Q: The target is a DNA-binding helix-turn-helix protein from Clostridia: MNDPGKYLKSFRKQLKLGVKAVYAKTGVGDSTIRRIEEGATKYPHASQLKVLANFYGIDLIELYKAYGYLDDEDIKRKTVFFDNSELLTDEAIASIQGLINQLTEKGIQ

The starting antibody Fv is: VH: QVQLVQSGAEVKKPGASVKVSCKASGYTSEVDLDHWVRQAPGQRLEWMGDIGPDEDRNGYNQKFKGRVTITRDTSASTAYMELSSLRSEDTAVYYCARSPRLRIASWGQGTLVTVSS VL: DIVMTQSPLSLPVTPGEPASISCRSRQSLQDSFGNNYLAWYLQKPGQSPQLLIYKASNRFSGVPDRFSGSGSGTDFTLKISRVEAEDVGVYYCFQQHDEPFTFGGGTKLEIK

Modelled complex:
Amino acid sequence: MNDPGKYLKSFRKQLKLGVKAVYAKTGVGDSTIRRIEEGATKYPHASQLKVLANFYGIDLIELYKAYGYLDDEDIKRKTVFFDNSELLTDEAIASIQGLINQLTEKGIQ
Amino acid sequence: QVQLVQSGAEVKKPGASVKVSCKASGYTSEVDLDHWVRQAPGQRLEWMGDIGPDEDRNGYNQKFKGRVTITRDTSASTAYMELSSLRSEDTAVYYCARSPRLRIASWGQGTLVTVSS
Amino acid sequence: DIVMTQSPLSLPVTPGEPASISCRSRQSLQDSFGNNYLAWYLQKPGQSPQLLIYKASNRFSGVPDRFSGSGSGTDFTLKISRVEAEDVGVYYCFQQHDEPFTFGGGTKLEIK
Repeated sequence: MNDPGKYLKSFRKQLKLGVKAVYAKTGVGDSTIRRIEEGATKYPHASQLKVLANFYGIDLIELYKAYGYLDDEDIKRKTVFFDNSELLTDEAIASIQGLINQLTEKGIQ
Repeated sequence: QVQLVQSGAEVKKPGASVKVSCKASGYTSEVDLDHWVRQAPGQRLEWMGDIGPDEDRNGYNQKFKGRVTITRDTSASTAYMELSSLRSEDTAVYYCARSPRLRIASWGQGTLVTVSS
Repeated sequence: DIVMTQSPLSLPVTPGEPASISCRSRQSLQDSFGNNYLAWYLQKPGQSPQLLIYKASNRFSGVPDRFSGSGSGTDFTLKISRVEAEDVGVYYCFQQHDEPFTFGGGTKLEIK
């Protein structure tokens, strides 16, 4: 995503919101919103981005990646949850990890 | 999941106005837009306009040239569409729909408005 | 207004066979971020429209995986890998790139 400030502005416009209305609903100041949208604030506070992303319904992880707060290595692990996985012993986890490694090294799907 | 229930069918004479209501229940969001779409018999769907949380920023299809007014009563979780100066060509089923902007997925059951002399 | 053209207008299909519906817009529906503001709806007889695909290729929750959308810019396709009797109805493409938002003319899918 290029220009995350313009992206946020595009979403606000699609939701038909003025910056004052966003301020009234979120507490993020309208001048702060304008500076974020225009790119004048290079590294907006992560909490402000979270509030705006939740309000607009934007994928927060993709937004943080666009600002460089996260990269693919930070979120690279795909999380697969199995029922009762929290009950596994360390030995069982190691065995399952070994099978996963074998299957993924060969490109087996 | 939001459910939308519209007001009942109406029969109107040319020149009259009709106001259709759309009551939302279930989970809703402050940023959801309420859209109005109509479908004349045998015709394609036609977007009429929408309303969001900022009432000064309604979108309208200019085809209707100010004959359509869309309003929202947030305390009643109800949106309204009023179409004035009715013509026989306005005979259609009128739908409300709600969603985050990019996924219009919750639709009312439709309201038949018949305009005849 | 962005004119949306669908083809075919009528699509008789033998159950179990694939179907393909084309939608073409006169203007690009792609924004500078690569999003394509194109949705597909199915309107079954006597029912309200139901969303199948949004942003050209994203299947809406609960929609069977035999439905898939593809395309970008001005040319979009909805595919049904194996048509079932419950798929009968009129399919519409819909753009939300520029107001007024506009629908295609519809494609009536029928079992032959």

A: Every structure and verdict on binding here comes from computation, not from experiment.

Q: Numbering each chain sequentially, with H: for heavy, L: for light and no prefix for the target, what do H:P100H and L:Y37R do?

A: H:P100 has no stable contact, while L:Y37 lies against Q14 and hydrogen-bonds to it. The variant comes out ahead in the prediction and becomes the current lead. L:R37 keeps the hydrogen bond and H:H100 adds no lasting contact, so the contacts leave the gain unexplained.

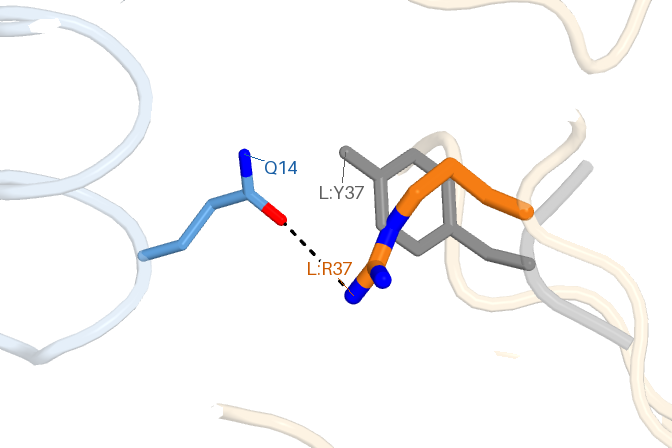
L:Y37R beside Q14, with the old side chain gray, the new one orange and the target blue. Throughout, dashed lines are the polar contacts of just the one model drawn; a bond that most other predictions lack is treated as absent in the text.

Q: What about H:L33F with H:L102Y?

A: Both leucines touch L15, and H:L102 also meets F11 and Q14 on the same helix. This pair falls far behind. No reliable binding arrangement emerges, perhaps because one or both rings crowd the helix.

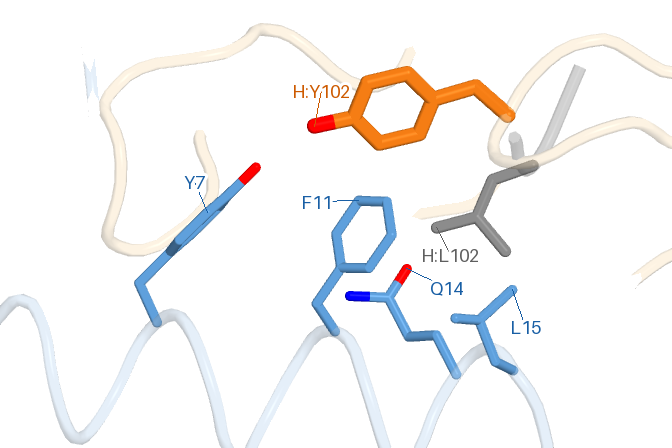
H:L102Y overlaid on the earlier design's pose, near Y7, F11, Q14 and L15.

Q: And H:D50G alone?

A: H:D50, in CDR-H2, forms a salt bridge with K16. The prediction puts glycine behind. It only grazes K16, and although H:R57 gains contact with G18, that probably cannot replace the charge pairing.

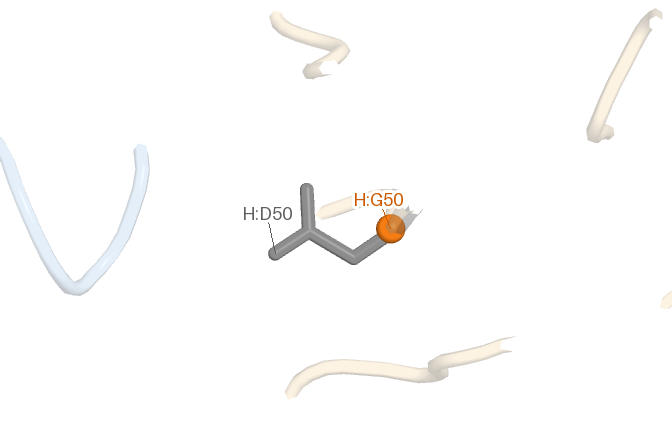
H:D50G, with the old binder overlaid on the new pose and no target residue near enough to draw.

Q: How do H:N58T and L:Q96N fare?

A: The original residues merely brush K16 and Q14, respectively. The variant comes out ahead, and both substitutions carry forward. The replacements remain peripheral, and H:P53 loses L17, but H:R101 now touches Y56 and hydrogen-bonds to the backbone of N54 and F55. The benefit may therefore be indirect.

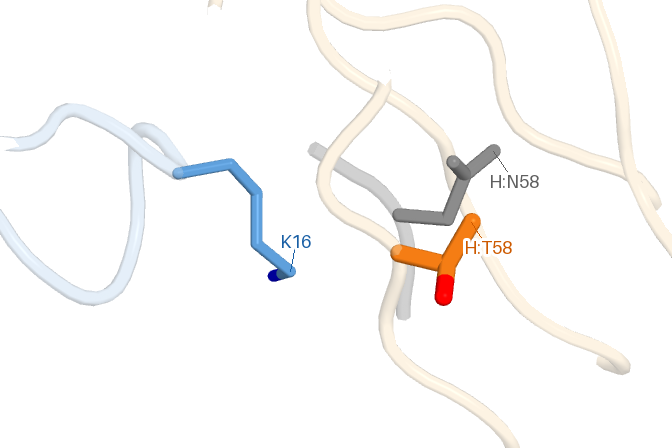
H:N58T beside K16.

Q: What happens with H:D54Q and H:R57K?

A: In CDR-H2, H:D54 touches L17 and A21 and hydrogen-bonds to the G18 backbone, while H:R57 rests on K16. The pair lands behind the current lead. H:K57 retains K16, but H:Q54 keeps only L17. H:E55 takes over G18 and A21, and H:R101 loses its backbone bonds, suggesting that the interface shifts unfavorably.

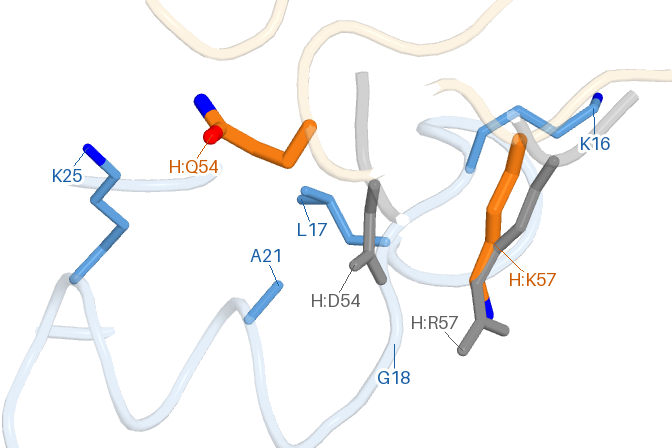
H:D54Q and H:R57K with K16, L17, G18, A21 and K25.

Q: What about L:R37W with L:E99T?

A: L:R37 hydrogen-bonds to Q14, and L:E99 forms a salt bridge with K16. This variant moves ahead in the prediction and becomes the current lead. Both interactions disappear, but L:W37 settles against F11 and L:N35 gains a hydrogen bond to Y7. Covering a hydrophobic ring may outweigh those losses, especially as K16 still has H:D50.

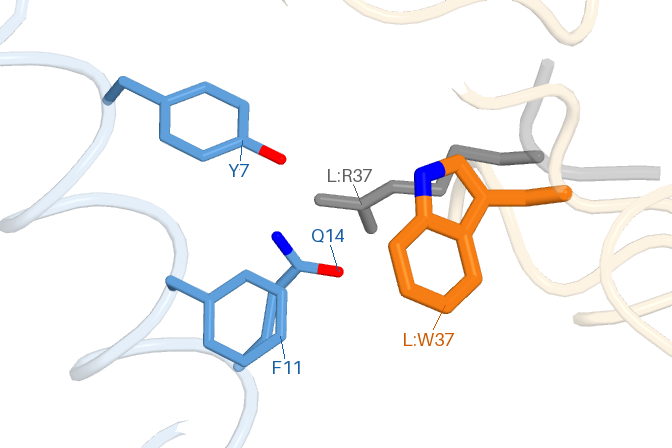
L:R37W with Y7, F11 and Q14.

Q: And H:E30D with L:F33L?

A: H:E30 touches K25 and F55, while L:F33 nestles among Y7, I58, E62, L63 and A66. The result is about level, so neither is kept. H:D30 gains a salt bridge to K25 but leaves F55, and L:L33 reaches only Y7 and E62. Better charge pairing may offset reduced packing.

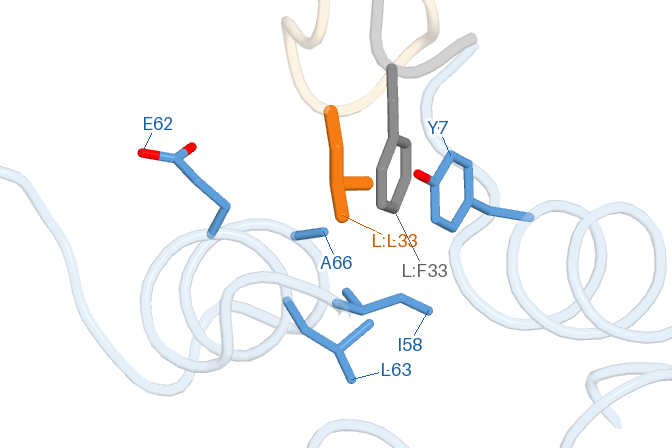
L:F33L with Y7, I58, E62, L63 and A66.

Q: Where do H:G52D and H:R101W land?

A: H:G52 skims K16. H:R101, in CDR-H3, bonds to the backbone of N54 and F55 and lies along Y56 and G57. The variant comes out far behind, with no dependable placement on the target. Tryptophan cannot reproduce arginine's spread of hydrogen bonds, and aspartate may not fit where glycine does; either could be responsible.

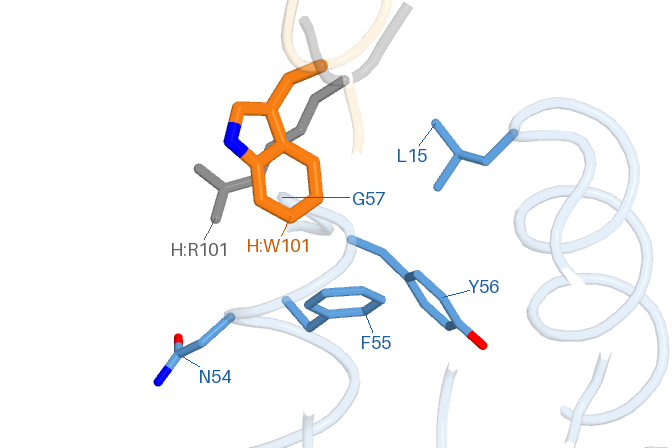
H:R101W overlaid on the earlier design's pose, near L15, N54, F55, Y56 and G57.

Q: What does H:R103I do?

A: This CDR-H3 arginine has no persistent target contact. Isoleucine comes out ahead and joins the current lead. It makes no lasting contact either, though H:R57 gains a hydrogen bond to the K16 backbone and H:E30 loses F55. An indirect effect through loop shape or charge is plausible, but the contacts do not settle it.

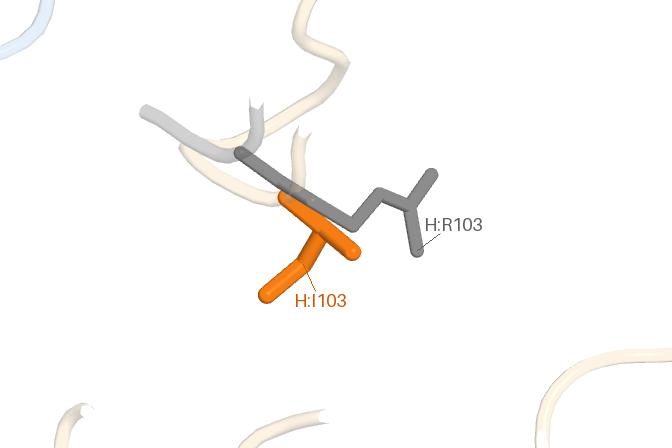
H:R103I, with no target residue close enough to show.

Q: How about H:E30Y and H:R101M?

A: H:E30 touches K25, and H:R101 still bonds to N54 and F55. The prediction is essentially unchanged, and the current lead stays. H:Y30 adds L17 and A21, while H:M101 keeps Y56 and G57 without the hydrogen bonds. The extra packing may compensate for them.

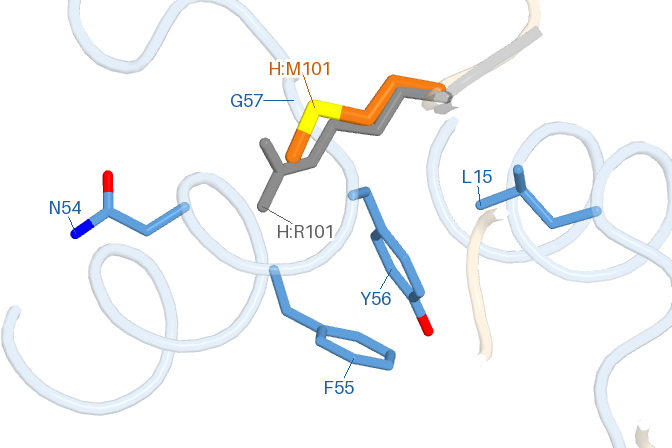
H:R101M with L15, N54, F55, Y56 and G57.

Q: What comes of H:L33R with H:G59D?

A: H:L33 sits against L15 and K16, whereas H:G59 hardly reaches K16. Together they come out behind. H:R33 keeps its neighbors and bonds to the L15 backbone, and H:D59 forms a salt bridge with K16, but H:D50 loses its own. The new charges may disturb that pairing.

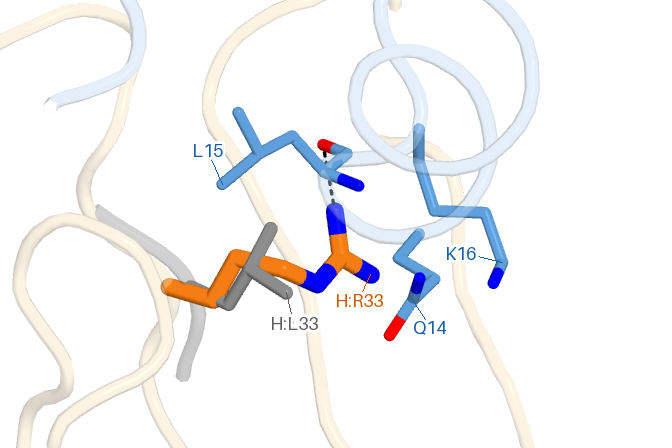
H:L33R with Q14, L15 and K16.

Q: And H:L33K with H:L102F?

A: Between them, these leucines cover F11, Q14, L15 and K16. The prediction places the variant far behind. H:F102 keeps the same neighbors, while H:K33 bonds to the Q14 backbone but brings positive charge close to K16. L:D31 also loses Y7. Repulsion is a likely contributor, though the larger ring may matter too.

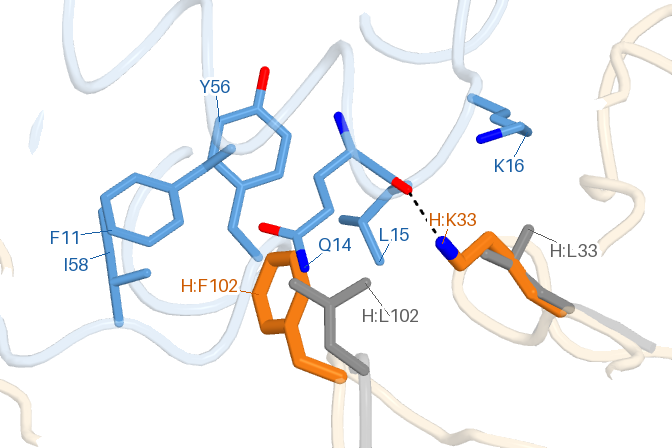
H:L102F and H:L33K with F11, Q14, L15, K16, Y56 and I58.

Q: What about H:D54S and L:F33S?

A: H:D54 engages L17, G18 and A21, and L:F33 spans M1, Y7, I58, E62, L63 and A66. The serines fall behind. H:S54 loses the G18 bond and makes only glancing contacts, while L:S33 retains just Y7. Both seem too short to cover their sites.

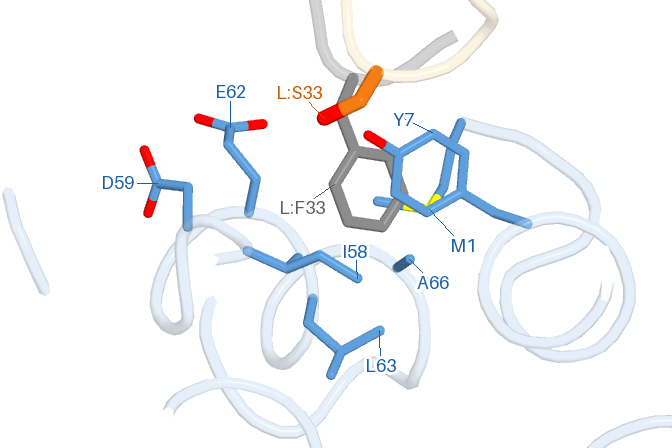
L:F33S with M1, Y7, I58, D59, E62, L63 and A66.

Q: How do H:D54Y and H:R57H compare?

A: The existing residues hydrogen-bond to the backbone of a target loop, at G18 and K16 respectively. This variant ends up far behind. Tyrosine still touches L17 and A21, and histidine K16, but both bonds vanish. Packing alone appears insufficient at this loop.

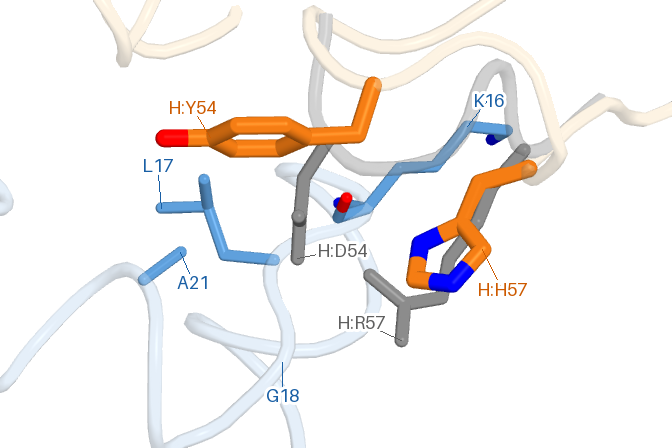
H:D54Y and H:R57H with K16, L17, G18 and A21.

Q: What does H:G59D do by itself?

A: The glycine scarcely meets K16. Aspartate comes out roughly even and is not adopted. It adds a salt bridge to K16 without displacing H:D50, so another acid seems redundant. This points to H:L33R as the likely liability in their earlier pairing.

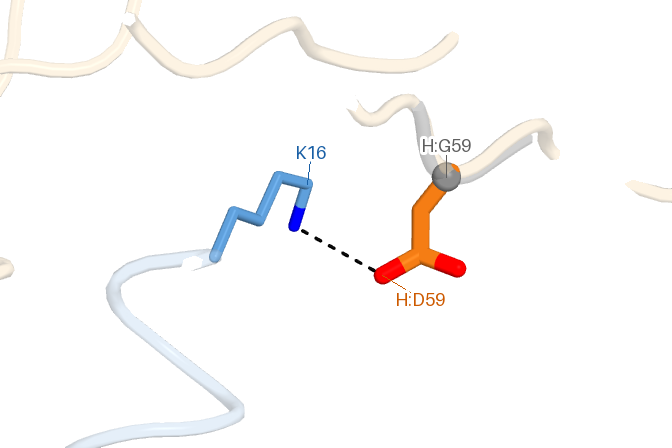
H:G59D beside K16.

Q: And L:F33Y?

A: This CDR-L1 phenylalanine links M1 and Y7 with the patch from I58 to A66. Tyrosine comes out behind in the prediction. It touches only N2 and Y7, possibly because burying its hydroxyl in that largely nonpolar patch is unfavorable.

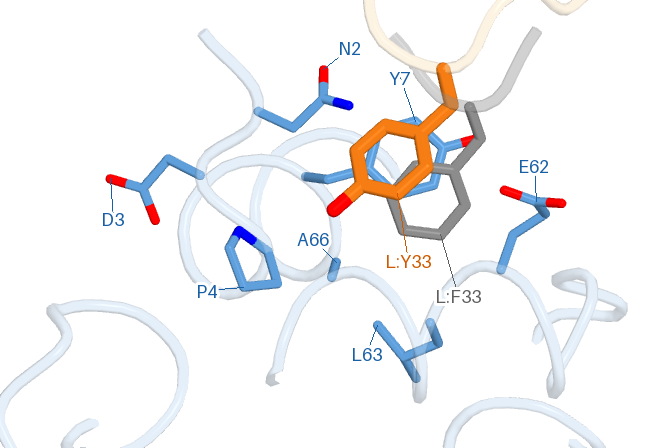
L:F33Y with N2, D3, P4, Y7, E62, L63 and A66.

Q: What if L:D31S accompanies L:F33Y?

A: L:D31 touches and hydrogen-bonds to Y7, beside the patch L:F33 occupies. The pair trails the current lead. L:S31 has no stable contact, while L:Y33 meets M1, P4 and Y7 and bonds to the D3 backbone. That apparently fails to repay the lost packing, and serine's own effect remains unclear.

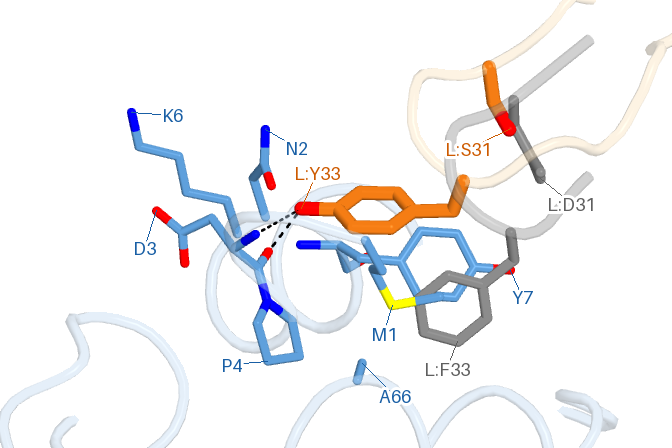
L:F33Y and L:D31S with M1, N2, D3, P4, K6, Y7 and A66.

Q: Which design is best overall?

A: The one carrying H:N58T, H:P100H, H:R103I, L:Y37W, L:Q96N and L:E99T comes out far ahead of the start, with a confidently predicted interface: VH: QVQLVQSGAEVKKPGASVKVSCKASGYTSEVDLDHWVRQAPGQRLEWMGDIGPDEDRTGYNQKFKGRVTITRDTSASTAYMELSSLRSEDTAVYYCARSHRLIIASWGQGTLVTVSS VL: DIVMTQSPLSLPVTPGEPASISCRSRQSLQDSFGNNWLAWYLQKPGQSPQLLIYKASNRFSGVPDRFSGSGSGTDFTLKISRVEAEDVGVYYCFQNHDTPFTFGGGTKLEIK

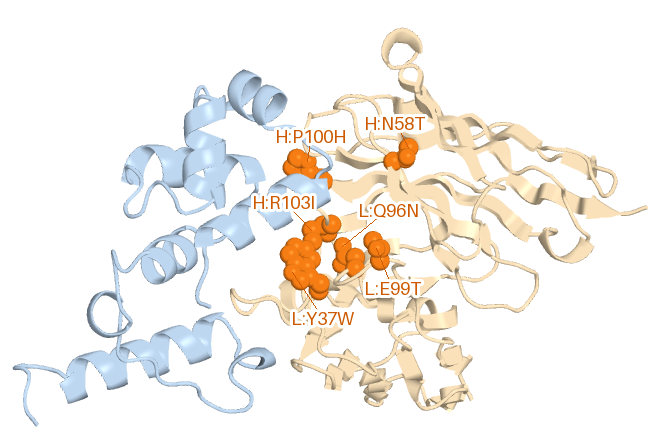
The whole final complex, with the target pale blue, the binder pale orange and side chains that differ from the start as orange spheres.

Q: What does this target want from a binder?

A: The predictions favor nonpolar packing on its helices: L:F33 between Y7 and L63, L:W37 on F11, and H:V31, H:L33 and H:L102 around L15. They also favor an acid at H:D50 for K16, and backbone hydrogen bonds from H:D54 and H:R57 to the adjoining loop. H:R101 bonds to the backbone at N54 and F55, though methionine is tolerated alongside H:E30Y.

They disfavor removing the H:D50 side chain or adding a hydroxyl to L:F33. Less certainly, because the evidence comes from paired substitutions, they argue against positive charge at H:L33, aromatic replacements for the two leucines or H:R101, and giving up the bonds made by H:D54 and H:R57. Positions without direct contacts also deserve attention, as H:R103I shows.